# Side-chain substitutions in a minibinder against a DUF6848 protein

The target was a DUF6848 domain-containing protein from Eubacteriales, possibly a single domain of it.

Target sequence: MEDKSKEKSLKVEELKKKYGKLYEIKTEIEPRGEYETVAMLFYFKKPKTSSFNRYIRDMSKDSIRAMNNFVRDNIIEEQLEEIESQLEKYPALGLGVGEKLLSMLGLPKTTNFKLL

Starting minibinder: SAKEALEEYIERAREKVEKGEEVPPGILTFFAVAYKHSKELAREFAEKMREILPPDSPRLRLVDFFARIFLAQN

All structures and effects on binding described here were computed, and none was measured.

## Arg50Trp/Arg59Tyr/Asp64Leu

These three substitutions were together predicted to be advantageous, and the mutant became the best design so far. In the binder's fourth helix, Arg59 had formed a salt bridge with target Glu99, whereas Tyr59 lay against that residue. Asp64 had rested on target Thr110, and Leu64 met Phe113 instead. Trp50, in the third helix, only grazed the target, as arginine had. Added nonpolar contact may have outweighed the lost ion pair, but no single substitution could be credited.

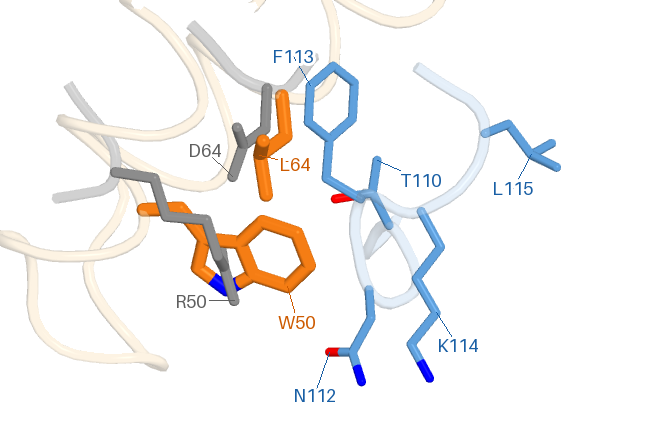
Arg50Trp and Asp64Leu near target Thr110 and Phe113, with old side chains in gray, new ones in orange and target residues in blue. Here and below, any dashes link polar atoms that lie close in one sampled model; the description keeps to bonds found in a majority of the models.

## Glu22Asp

Computed binding was essentially unchanged by Glu22Asp. Although one methylene shorter, the new side chain in this binder loop kept the salt bridge to target Lys100, so either acid seemed to serve. Glu22 was retained.

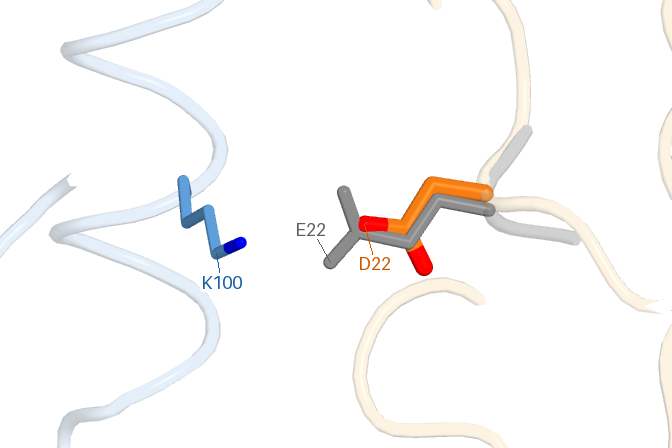
Glu22Asp beside target Lys100.

## Leu64Asp/Phe66Ile

Computed binding went up with this pair, and both substitutions were carried forward. The restored Asp64 made no lasting contact with the target. Phe66 had reached target Phe52, Tyr55, Ile56 and Met59, while the smaller Ile66 touched only Met59. Their neighbors made up ground: binder Phe65 gained target Thr110, and binder Ile69 gained Thr110 and Phe113. The benefit may therefore have come from how the fourth helix as a whole settled on the target.

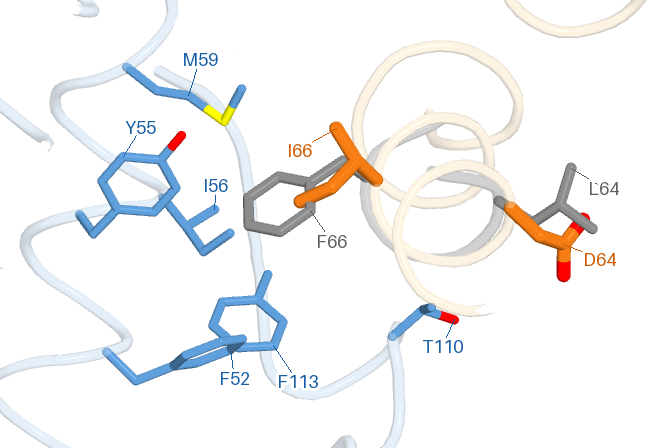
Phe66Ile and Leu64Asp with target Phe52, Tyr55, Ile56, Met59, Thr110 and Phe113.

## Leu28His/Ile69Leu

The predicted effect was strongly negative, and the mutant could not be placed reliably on the target. Leu28, in the binder's second helix, had nestled against target Tyr55 and Glu99 while its backbone hydrogen-bonded to Glu99. Ile69 had bridged target Ile56, Thr110 and Phe113. Leucine preserved the nonpolar character of position 69, making the polar histidine the likelier cause, though the two were not separated.

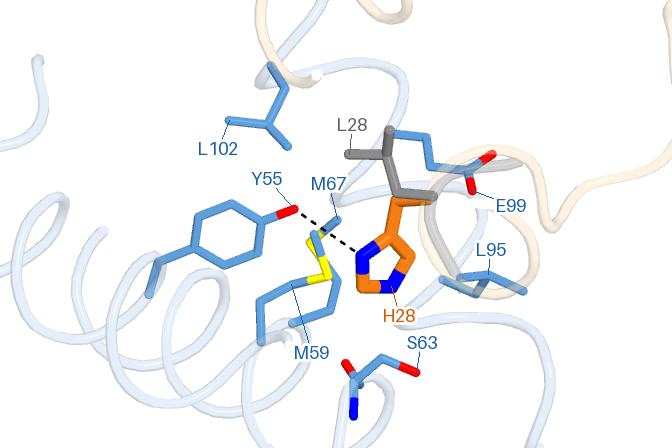
Leu28His among target Tyr55, Met59, Met67, Leu95, Glu99 and Leu102.

## Leu28Asn/Pro58Ala/Leu62Glu

This mutant was predicted to be severely damaging and yielded no dependable complex. Binder Pro58 had rested on target Ser103, and binder Leu62 on target Leu102. With both Leu28 and Leu62 replaced, two hydrophobic contacts were handed to polar groups, which are costly to remove from water. Each substitution's share remained unknown.

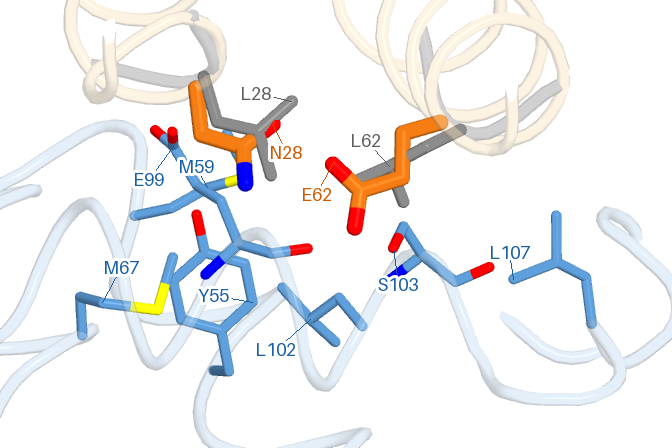
Leu28Asn and Leu62Glu laid onto the earlier design's pose, near target Tyr55, Met59, Glu99, Leu102 and Leu107.

## Leu28Glu

Leu28Glu alone sent computed binding sharply down, leaving no credible binding mode. A carboxylate in place of this leucine would face largely nonpolar surroundings, including target Tyr55, and the like charge of target Glu99. The result showed that one substitution here could undo the modelled interface.

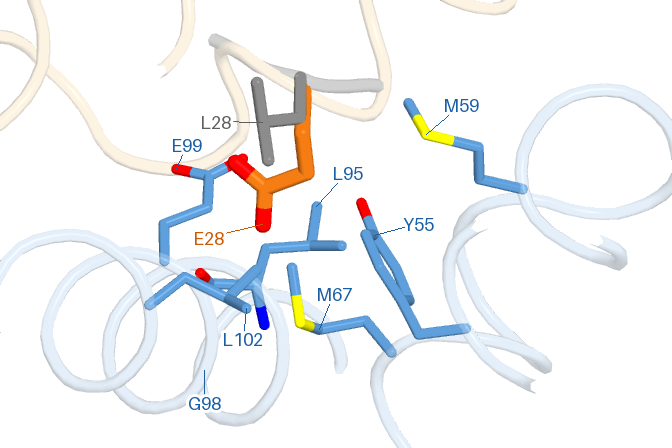
Leu28Glu laid onto the earlier design's pose, among target Tyr55, Met67, Leu95, Glu99 and Leu102.

## Ala32Leu/Ile69Glu

The pair had a large negative predicted effect, and the binder shifted on the target. Ala32, in the second helix, had only brushed target Met59 and Ser63, whereas Leu32 pressed on Met59 and Ser60. Glu69 kept none of isoleucine's contacts with target Ile56, Thr110 and Phe113. Binder Lys36 also lost its hydrogen bond to the backbone of target Lys61. A charge probably suited the hydrophobic patch poorly, although the added bulk at position 32 may have contributed.

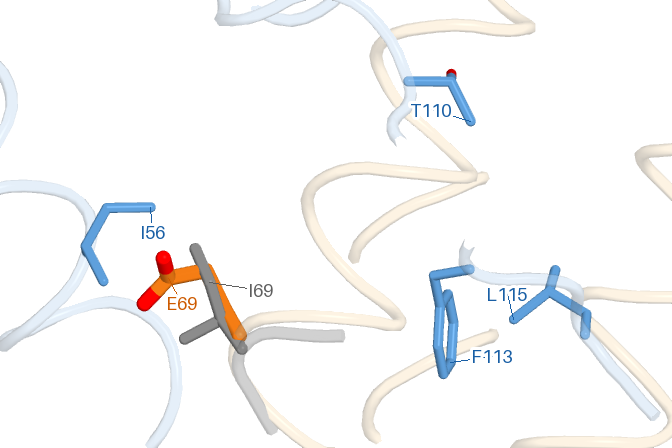
Ile69Glu near target Ile56, Thr110, Phe113 and Leu115.

## Leu28Arg/Thr29Phe/Pro58His

Computed binding fell steeply for this mutant, whose placement on the target was uncertain. Besides Leu28 and Pro58, it replaced binder Thr29, which had hydrogen-bonded to target Ser63 and touched Leu95. A phenylalanine side chain cannot make that bond. Arginine might in principle have paired with target Glu99, but the loss of the nonpolar Leu28 again offered a plausible explanation.

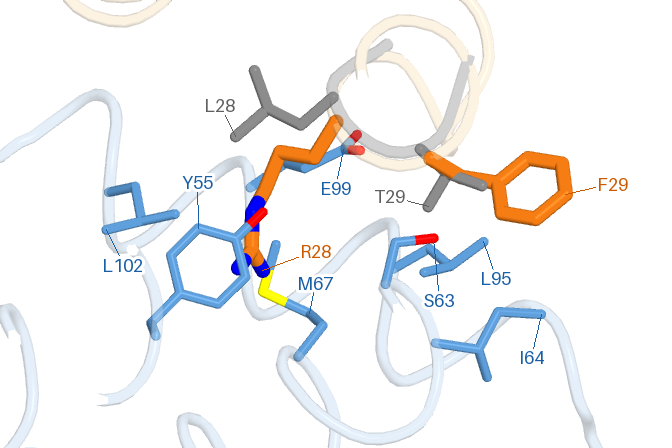
Leu28Arg and Thr29Phe laid onto the earlier design's pose, near target Tyr55, Ser63, Ile64, Leu95 and Glu99.

## Ile27Asn

This single substitution was predicted to be highly damaging, with no trustworthy arrangement of the two proteins. Ile27, at the start of the binder's second helix, had lain against target Glu99 and hydrogen-bonded to it through the backbone. Asparagine retains that backbone group, so the side chain evidently mattered, perhaps by holding the end of the helix in position.

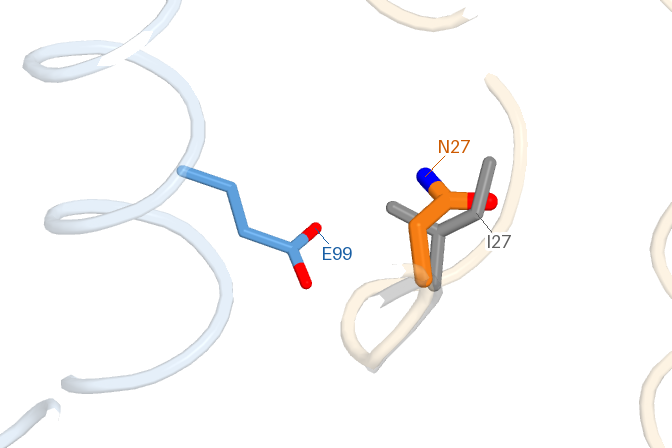
Ile27Asn beside target Glu99.

## Glu22Asp/Tyr59Gln

The predicted effect of this combination was negative. Tyr59 had covered target Glu99 and Ser103, but Gln59 engaged neither steadily, and the neighboring binder Pro58 lost Ser103. This time Asp22 also failed to hold target Lys100. Since Glu22Asp alone had been tolerated in an earlier design, removal of the broad aromatic ring was the more probable cause.

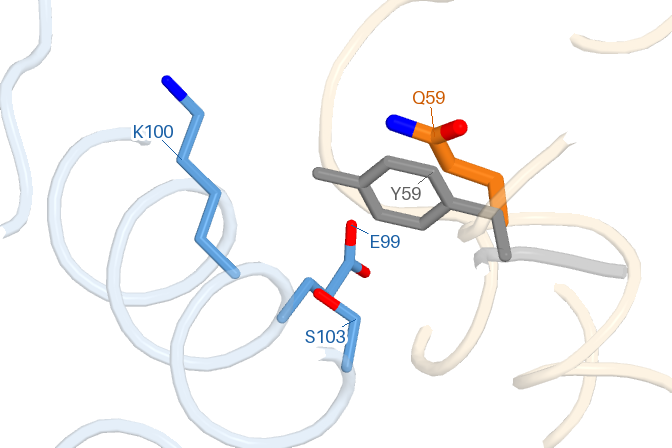
Tyr59Gln with target Glu99, Lys100 and Ser103.

## Lys36Leu/Arg68Ser

Computed binding went down with these substitutions. In the second helix, Leu36 touched target Ser60 but could not reproduce lysine's hydrogen bond to the Lys61 backbone. In the fourth, the short Ser68 gave up arginine's contact with target Thr110, which binder Phe65 and Ile69 also lost. Either long side chain may have helped to secure the edge of the interface.

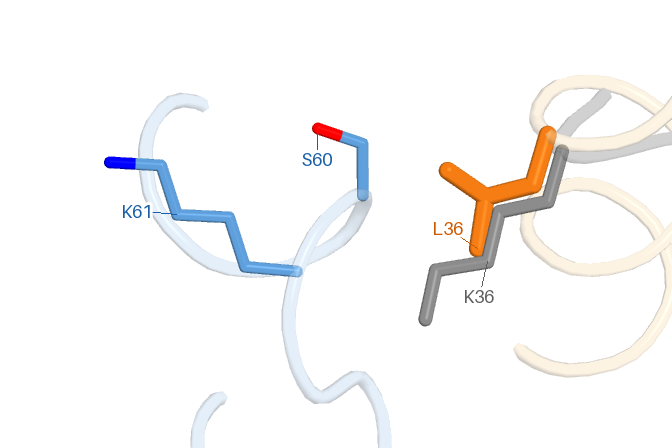
Lys36Leu next to target Ser60 and Lys61.

## Gly26Val/Thr29Ile

This mutant was predicted to be very damaging, and the binder moved from its previous position. Val26, in the loop before the second helix, kept the backbone hydrogen bond to target Glu99. Ile29 still touched target Leu95 but had no hydroxyl to offer Ser63. Farther away, binder Ile69 lost target Thr110 and Phe113. The missing hydrogen bond, or a branched residue replacing a flexible glycine, could have been responsible.

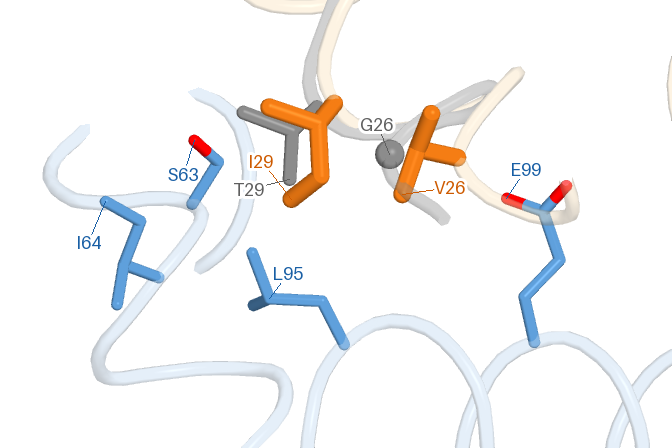
Thr29Ile and Gly26Val with target Ser63, Ile64, Leu95 and Glu99.

## Ala32Thr/Pro58His/Ile69Trp

Together these lowered computed binding greatly. Thr32 made firmer contact with target Met59 than alanine had, and His58 added a hydrogen bond to the backbone of target Ser103. Trp69, however, kept only target Ile56, losing Thr110 and Phe113. The indole may have been too large for the site, although its effect was not isolated.

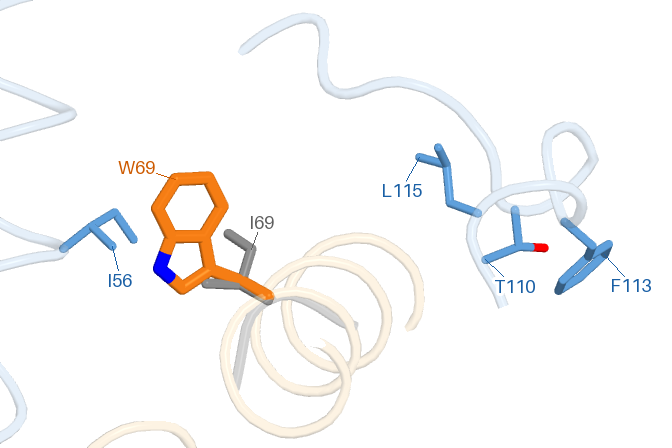
Ile69Trp near target Ile56, Thr110, Phe113 and Leu115.

## Thr29His

Thr29His was predicted to be highly advantageous and gave the new best design so far. Histidine preserved the hydrogen bond to target Ser63 and the contact with Leu95, while also reaching Ile64. Its ring seemed to satisfy a polar partner and cover nonpolar surface at once, a combination unavailable to the phenylalanine and isoleucine tried earlier. The gain came even though binder Ile69 lost target Thr110 and binder Phe70 lost target Ser60.

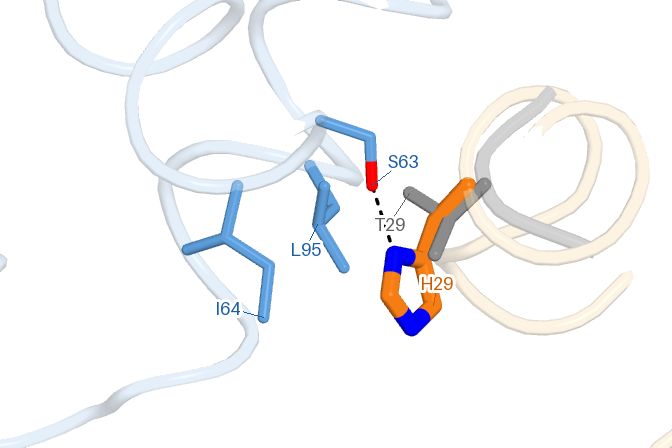
Thr29His with target Ser63, Ile64 and Leu95.

## Ile66Phe

Restoring phenylalanine was predicted to be tolerated, with no clear gain, so Ile66 stayed. The ring touched target Tyr55 and Ile56 as well as Met59, yet the wider contact brought no evident benefit. This also cautioned against crediting isoleucine alone for the earlier improvement from Leu64Asp/Phe66Ile.

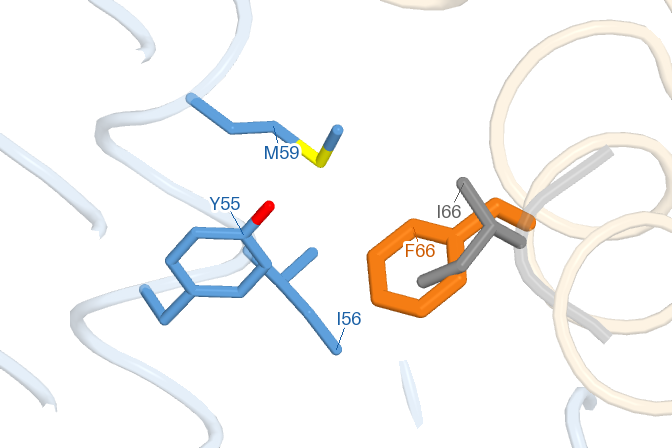
Ile66Phe against target Tyr55, Ile56 and Met59.

## Leu28Lys/Pro58Tyr

The predicted effect was heavily negative, and no convincing complex emerged. Leu28 had held target Tyr55 and Glu99, and Pro58 had met Ser103. Tyrosine may have contributed, but acidic, basic and neutral polar residues at position 28 had now all accompanied the same collapse. Lost hydrophobic fit explained that pattern better than any particular charge.

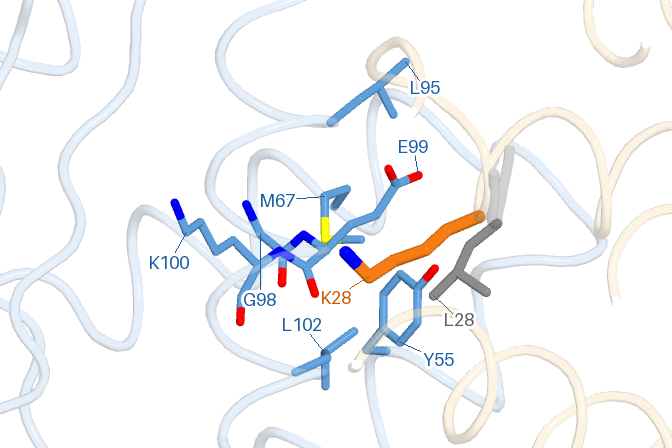
Leu28Lys laid onto the earlier design's pose, among target Tyr55, Met67, Leu95, Glu99 and Leu102.

## Trp50Arg

Computed binding stayed about level when binder position 50 reverted to arginine. Neither side chain made persistent contact with the target, suggesting that tryptophan had added little to the first mutant. Trp50 was kept.

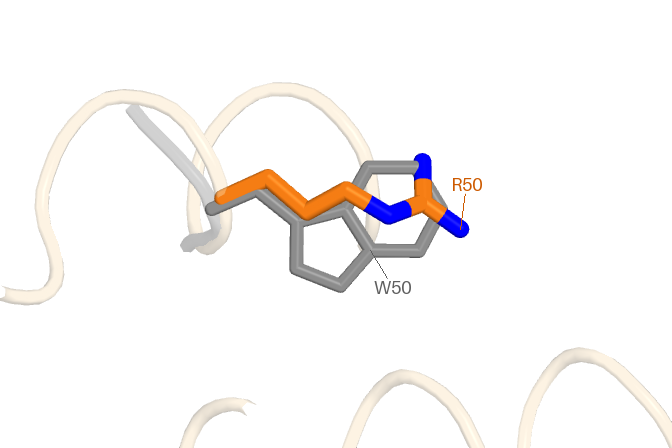
Trp50Arg, with no target residue close enough to be drawn.

## What the predictions favor

The best design overall carried Thr29His/Arg50Trp/Arg59Tyr/Phe66Ile. Its interface was modelled with confidence, and its computed binding was far above that of the starting design.

Final minibinder: SAKEALEEYIERAREKVEKGEEVPPGILHFFAVAYKHSKELAREFAEKMWEILPPDSPYLRLVDFIARIFLAQN

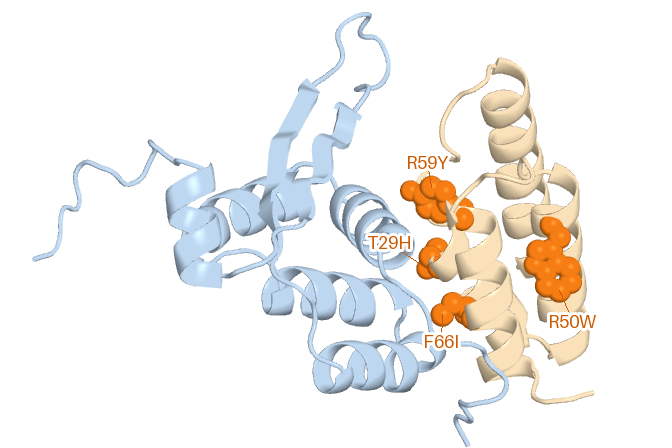
The whole final complex, with the target in pale blue, the binder in pale orange and side chains that differ from the start as orange spheres.

The predictions favored a binder that presented backbone hydrogen bonds from residues 26 to 28 to target Glu99, supported by the nonpolar Ile27 and Leu28. Histidine was the best residue tried at position 29, bonding to target Ser63 while covering Ile64 and Leu95. Either acid could serve at position 22 opposite target Lys100.

Along the fourth helix, the favored side chains were mostly hydrophobic: Tyr59 over target Glu99 and Ser103, Leu62 on Leu102, Phe65 on Phe52 and the Leu107 loop, isoleucine or phenylalanine at 66 on Met59, and Ile69 and Phe70 on Ile56. Position 50 accepted either residue tried.

The clearest things to avoid were polar or charged side chains at binder positions 27 and 28. Evidence from combined substitutions also argued, less firmly, against removing the hydrogen-bonding group at 29, placing charge or great bulk at 69, and replacing Gly26, Lys36, Tyr59 or Arg68.